# Substitutions in an antibody Fv against a Fido domain-containing protein

The target was a Fido domain-containing protein from the Patescibacteria group.

Target sequence: MTSAKKTFQPVTLSGVCLIYELLHKNGFVSFPLTGGGKQKVDALVANINGSYFGVTPYETAELRAVAYLYFLIKDHPFTDGNKRTASLVFEVVCEMNSLKPNYQDFTLDALAVFIEKTREPDHQDVIRKLAKELFLKHEPERF

Starting Fv, with VH and VL each numbered sequentially: VH: EVQLQQSGAELVKPGASVKLSCTASGFSSTRYNIHWVKQRPEQGLEWIGRISMENGETRYDPKFQGKATITADTSSNSAYLQVSSLTSEDTAVYYCARSLIYLNYFSYWGQGTSVTVSS VL: DIQMTQTTSSLSASLGDRVTISCRASQDVKGEVNWYQQKPDGTVKLLIYYTNYFGSGVPSRFSGSGSGTDYSLTISNLEQEDVATYFCQQVDSDPLTFGGGTKLEIK

This is the structural model for those sequences.
């Protein structure tokens, strides 16, 4: 069951910033949040959730969730902790929207490293493939 | 469909110990904490402590150190609360609750386990 | 330890009303305040986290606000299902602490 309210609940600029600042407070990132970092986050949140002339590039909750993970790593808005922040934001977005990612084949940490290192220029294609991998129905065996 | 299932009600004698369980289902990650919360009859909520399901690290309210012990078994997605040297002050409902690591809001709660300490 | 004070322990209101439940921290908690609803049967649910973010599936008639030491939960257009006890919680520092609760009744 994805969302009971029929609408996607985004993590906003302030939500992403809150998560980064909590990581900083707890010693998991070393540098304070910068104004430039905030501006990059604002842009990526707007692009993930935007629609232009009836075109919605990330049309499902699953795609938008993966887009948060992907772009927080690729756009590198923070001095450090981009993978850590992106991973936590992804889990928050999933929880807010009742999404249940499947980590049987890859950990979230491994996915974050893969995203950081991939050189594929078609971002939407990568995001779609990752969403299929993360939200494909797993085998029901051994429950 | 995400669920925290707690063990059943306990009736115990003063001086004994009790071990309560909390089993998570519907989660595919261990990147979360299980918290334990005490509620005495007709009273508010008290945080006892938490355990990381990722690495087993615990934190306690100092009031409960030596009184409560939180453990986990990640292979069964279960956390446990042991309360020792029971007195009438330990008569309460005990809840488990889940948060993501580093984010201390309790997005899922168990149904609660009633513990009654009677002489 | 940070004390969280809900001075109103009990509140009575009518269906459709707008109610505000207050919570005060003994020191600045930097917006790290959550709100929970406990139904009469003991069921507890997250309503609001970190001042003003909605828990999953929470109706938009709930809202949170505040800063520093002063925080509030507002319920607009009160419904029968809102009969519950409401707790605030600070999570700025361990030990995590709850307010004493505000019991909301209809009528």
């Amino acid at each position: 069951m994805t969302s009971a309210k029929k609408t996607f609940q985004p993590v906003t600029l302030s939500g992403v910033c809150l998560i980064y600042e909590l990581l900083h407070k707890n010693g998991f990132v070393s540098f304070p949040l910068t104004g430039g970092g905030k501006q990059k986050v604002d842009a990526l949140v707007a692009n993930i959730n935007g629609s232009y002339f009836g075109v919605t590039p990330y049309e499902t909750a699953e795609l938008r969730a993966v887009a948060y993970l992907y772009f927080l790593i690729k756009d590198h808005p923070f001095t450090d902790g981009n993978k850590r922040t992106a991973s936590l934001v992804f889990e928050v977005v999933c929880e807010m929207n009742s999404l249940k990612p499947n980590y049987q084949d890859f950990t979230l940490d491994a996915l974050a490293v893969f995203i950081e290192k991939t050189r594929e220029p078609d971002h939407q294609d990568v995001i779609r493939k990752l969403a299929k991998e993360l939200f494909l129905k797993h085998e029901p065996e051994r429950f | 469909e995400v669920q925290l299932q707690q063990s059943g009600a306990e009736l115990v004698k003063p001086g004994a110990s009790v071990k309560l369980s909390c089993t998570a289902s519907g989660f595919s990650s261990t990147r979360y904490n299980i918290h334990w919360v005490k509620q005495r009859p007709e009273q508010g909520l008290e945080w006892i402590g938490r355990i990381s399901m990722e690495n087993g690290e615990t934190r306690y309210d100092p009031k409960f150190q030596g009184k409560a012990t939180i453990t986990a078994d990640t292979s069964s997605n279960s956390a446990y609360l042991q309360v020792s040297s029971l007195t009438s002050e330990d008569t309460a409902v005990y809840y488990c609750a889940r948060s993501l690591i580093y984010l201390n809001y309790f997005s899922y709660w168990g149904q609660g386990t009633s513990v009654t300490v009677s002489s | 330890d940070i004390q969280m004070t809900q001075t109103t322990s009990s509140l009575s209101a009518s269906l459709g009303d707008r109610v505000t439940i207050s919570c005060r921290a003994s020191q600045d908690v930097k917006g790290e305040v959550n709100w929970y609803q406990q139904k009469p049967d003991g069921t507890v649910k997250l309503l609001i986290y970190y001042t003003n973010y909605f828990g999953s599936g929470v109706p938009s008639r709930f809202s949170g606000s505040g800063s520093g030491t002063d925080y509030s939960l507002t319920i607009s257009n009160l419904e029968q299902e809102d009969v519950a006890t409401y707790f605030c919680q600070q999570v700025d520092s361990d030990p995590l602490t709850f307010g004493g609760g505000t019991k909301l009744e209809i009528k």

All structures and binding effects described here were computed, not measured.

## VL Y53 and its partner loops

Modeling suggested that, upon VH R98H + VH L103V + VL Y53V + VL V91Q, the binder lost much of its affinity. In the parent, VH R98 formed a salt bridge with target E95, and VH L103 lay against target L88. VL Y53 hydrogen-bonded to target S14 and G15 and covered L18, while VL V91 had no stable contact. The mutant could not be placed reliably, and no single substitution could be blamed.

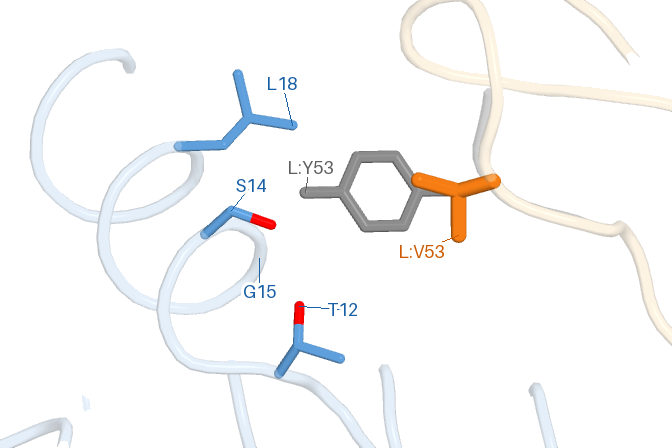
VL Y53V laid onto the parent's pose near target T12, S14, G15 and L18, with the old side chain gray, the new one orange and target residues blue. In every panel, a dashed line is a polar contact in that particular model; the text follows the consensus of the predictions, so the two can differ.

Against the target, VH R31N + VL Y53T was predicted to perform far worse than the parent. VH R31 had formed salt bridges with target E91 and D109, which neutral asparagine could not do. Threonine at VL 53 gave up the tyrosine's contacts and only grazed target M96. Either loss may have mattered.

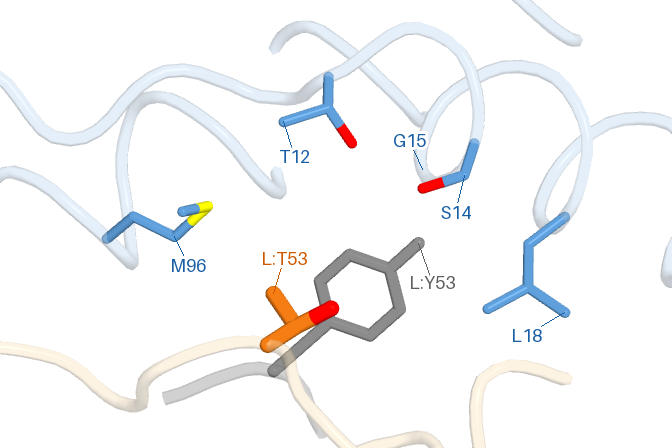
VL Y53T with target T12, S14, G15, L18 and M96.

## CDR-H3 at position 100

The VH L100P mutant's modeled grip was far looser than the parent's. The leucine had rested on L88, E91 and V92 of a target helix, and the mutant gave no dependable pose. Proline probably both removed that packing and constrained the loop's backbone.

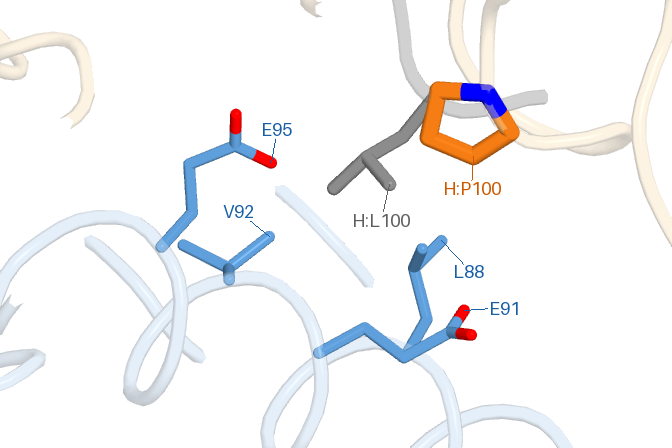
VH L100P with target L88, E91, V92 and E95.

With VH L100Y, predicted binding appeared diminished. Tyrosine kept the leucine's partners and added hydrogen bonds to target E95 and the E91 backbone. However, VH S29 left target Y103, and VH R31 lost its salt bridge to target E91. The larger ring may have gained its contacts at the expense of CDR-H1.

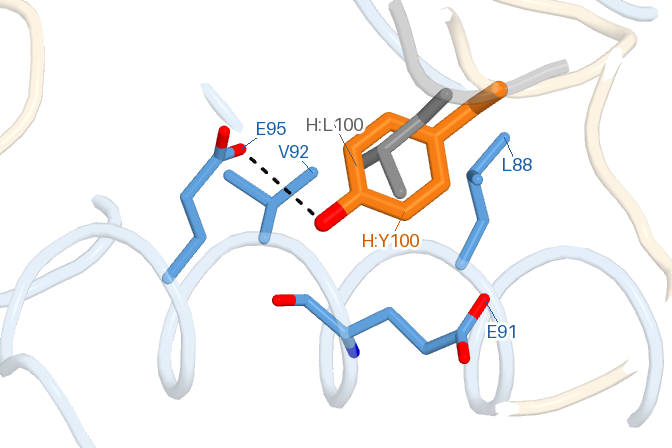
VH L100Y beside target L88, E91, V92 and E95.

## CDR-H1 and the light-chain loops

Upon VH S28T + VL D92W, the binder gained affinity in the model, and this mutant became the parent. Threonine lightly brushed the target loop from P101 to Q104. Tryptophan exchanged the aspartate's salt bridge with target K25 for packing on that lysine, whose long side chain can support a ring, and the backbone hydrogen bond survived. Their separate contributions were unresolved.

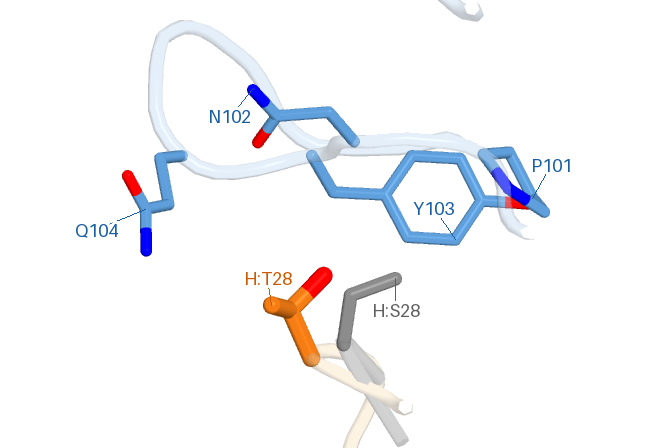
VH S28T with target P101, N102, Y103 and Q104.

VH R31Y + VL G55E performed far worse than the new parent in the predictions. The arginine had paired with target D109, and the glycine's backbone had bonded to target Q9. No trustworthy pose emerged, but both losing the positive charge and crowding the glycine's site were plausible causes.

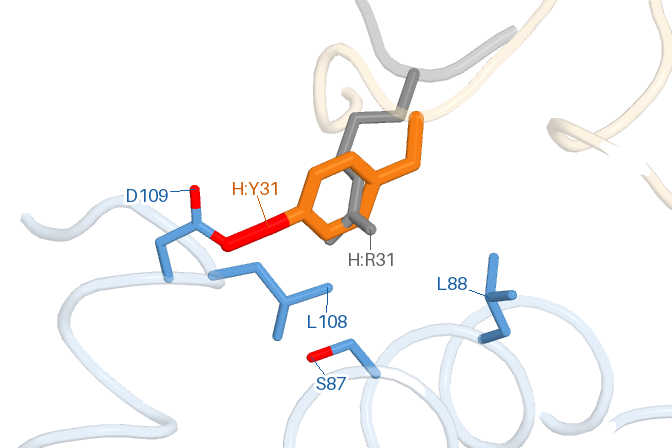
VH R31Y with target S87, L88, L108 and D109.

For VH T28S + VL F54L, the computed grip was looser than before. Serine made a hydrogen bond to the target P101 backbone, while leucine lost the phenylalanine's faint contacts with target Q9 and M96. These small changes did not clearly explain the decline.

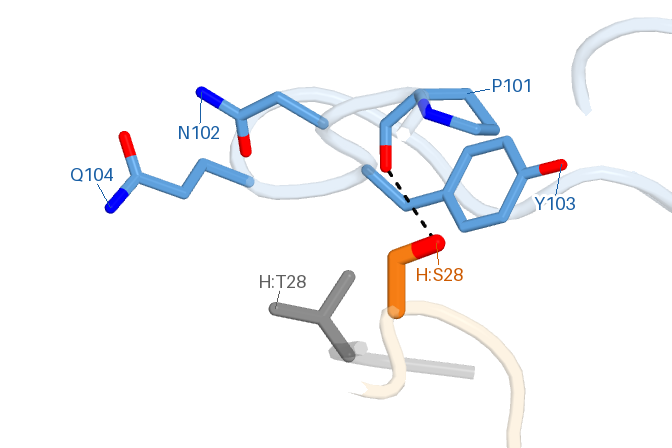
VH T28S beside target P101, N102, Y103 and Q104.

In the presence of VL Y50P + VL F54Y, modeled binding appeared weaker. VL Y50 had covered target L18 and L22, whereas proline scarcely reached L18. The new tyrosine settled against target V11 and M96, but the pose shifted, breaking the VL E32 salt bridge to target K25 and the VL Y53 hydrogen bonds to target S14. The ring at VL 50 may have helped hold the light chain in place.

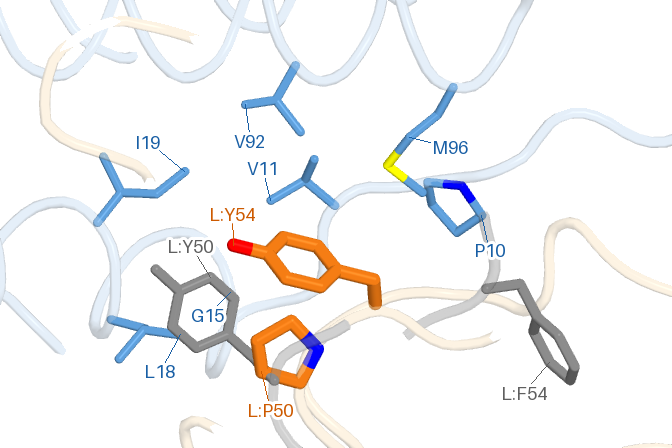
VL Y50P + VL F54Y, with the parent laid onto the new pose, near target V11, G15, L18, I19 and M96.

Modeling indicated that VL G55Q alone cost the binder a great deal of affinity. The backbone hydrogen bond to target Q9 disappeared, and glutamine found no lasting partner. VH Y108 also left target E95, and VL Y53 traded its bond to the target S14 backbone for one to G15. Together with the glutamate mutant, this suggested that the position needed glycine's small size or backbone freedom.

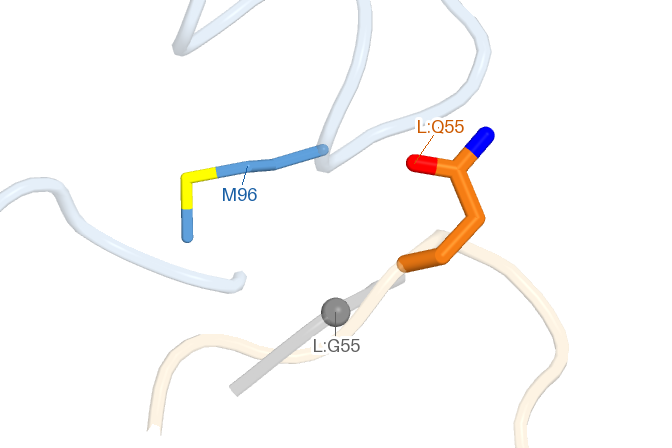
VL G55Q with target M96.

## CDR-L3 and CDR-H3

Against the target, VL W92Y + VL D94F was predicted to perform better than the parent, and both substitutions were carried forward. Tyrosine retained the backbone hydrogen bond to target K25 without the tryptophan's packing, and neither residue at VL 94 engaged the target consistently. The contacts left the gain unexplained.

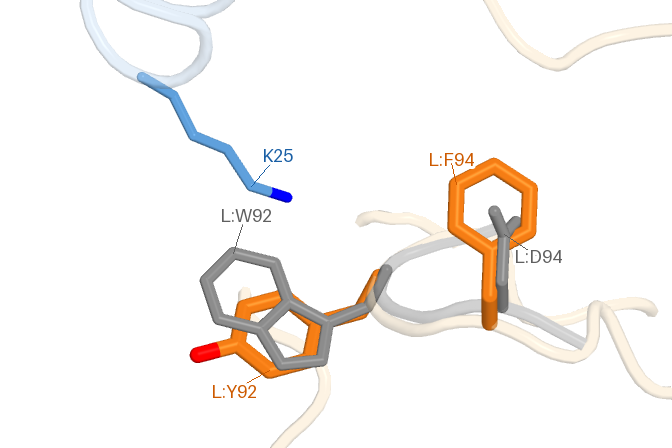
VL W92Y + VL D94F with target K25.

The VH L103D mutant's predicted hold was far looser than the parent's. The leucine had packed against target L88, and the mutant could not be positioned with confidence. Aspartate is costly to strip of water, so it probably suited this nonpolar patch poorly.

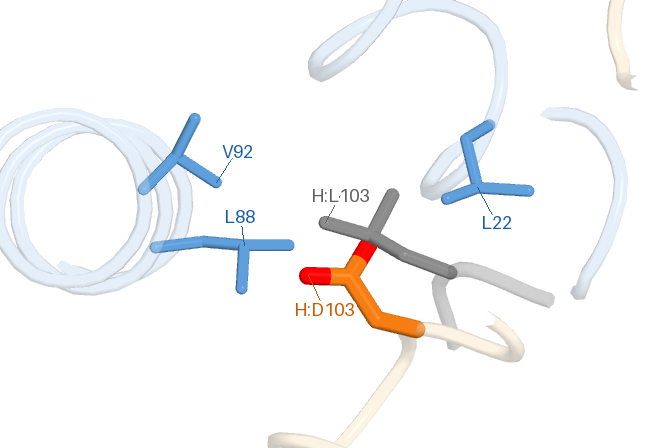
VH L103D with target L22, L88 and V92.

With VH I101L, computed binding appeared enhanced, making this mutant the parent. Both isomers merely skimmed target L88. Elsewhere, VH R31 gained packing against target L108, and VL G55 lost its bond to target Q9. The benefit was therefore probably indirect, perhaps through the shape of the loop.

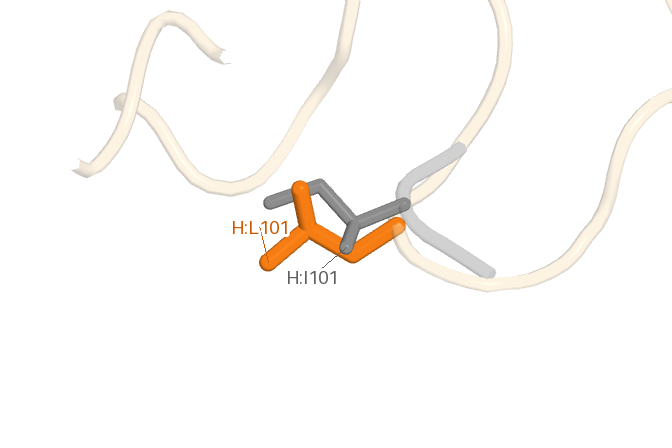
VH I101L, with no target residue near enough to be drawn.

## CDR-L2 and other positions around the site

Modeling suggested that, upon VH R31K + VL S56G, the binder roughly retained its affinity, and the parent was kept. Lysine preserved the salt bridge to target D109 but not the arginine's contacts with target E91 and L108. Glycine lost the serine's hydrogen bond and packing at target M96. New contacts may have compensated, including VH T28 with target Y103 and VH L103 with target I19.

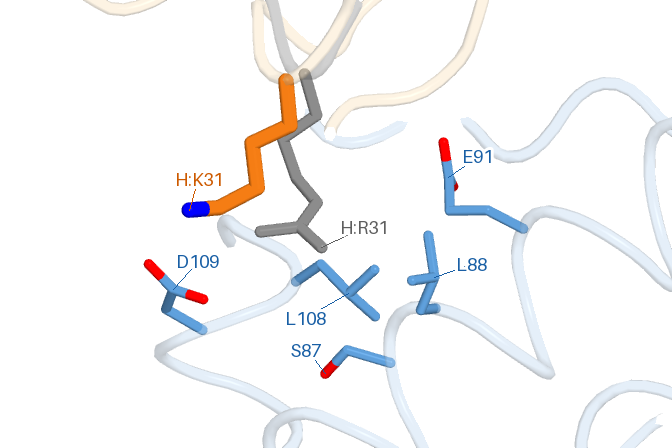
VH R31K with target S87, L88, E91, L108 and D109.

VH E54Q + VL K30S + VL N52P + VL S56R outperformed the parent in the predictions and replaced it. Of these positions, only VL 56 touched the target steadily. Serine had bonded to the target M96 backbone, whereas the longer arginine bonded to the E95 backbone and lay along M96 and S98. VH Y105 also gained contacts with target E95 and M96, as did VH L103 with target I19. The arginine was a plausible contributor but was never tested alone.

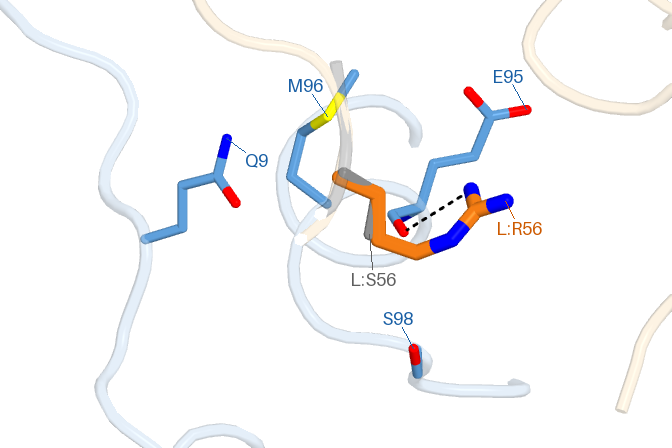
VL S56R with target Q9, E95, M96 and S98.

The VL Y53S mutant's modeled grip was looser than before. Tyrosine had hydrogen-bonded to target S14 and packed across S14, G15 and L18, while serine only brushed L18. Several CDR-H3 packing contacts also vanished. A hydroxyl apparently was not enough without the ring's reach and surface.

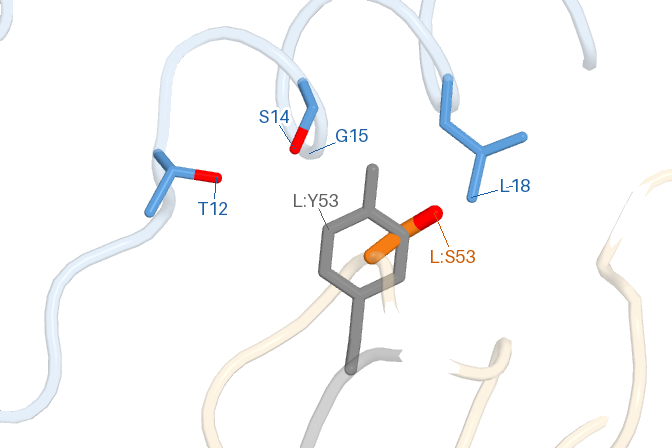
VL Y53S with target T12, S14, G15 and L18.

## The interface as a whole

The best design, predicted to bind far better than the start and with a confidently modeled interface, carried VH S28T + E54Q + I101L and VL K30S + N52P + S56R + D92Y + D94F.

Final sequence: VH: EVQLQQSGAELVKPGASVKLSCTASGFTSTRYNIHWVKQRPEQGLEWIGRISMQNGETRYDPKFQGKATITADTSSNSAYLQVSSLTSEDTAVYYCARSLLYLNYFSYWGQGTSVTVSS VL: DIQMTQTTSSLSASLGDRVTISCRASQDVSGEVNWYQQKPDGTVKLLIYYTPYFGRGVPSRFSGSGSGTDYSLTISNLEQEDVATYFCQQVYSFPLTFGGGTKLEIK

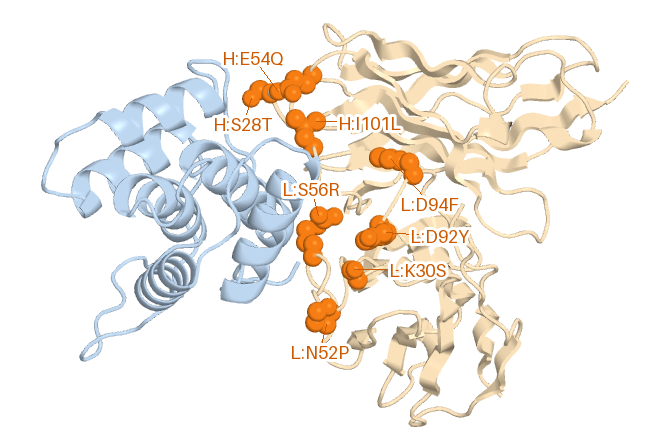
The final complex, with the target pale blue, the binder pale orange and side chains that differ from the start as orange spheres.

The predictions favored nonpolar side chains on the target's helices: leucines at VH 100 and 103 around target L88, alongside the unvaried VH Y102, and tyrosines at VL 50 and 53 over target L18. They also favored a positive charge at VH 31 facing target D109. Target E95 was held by VH R98 and hydrogen bonds from VH Y105, VH S107 and VL R56, while target K25 met VL E32 and the backbone of VL 92, where aromatic residues were accepted.

The models argued against proline or tyrosine at VH 100, a negative charge at VH 103, a small residue at VL 53 and replacing glycine at VL 55. Extra local contacts were no assurance of better predicted binding when established ones were disturbed.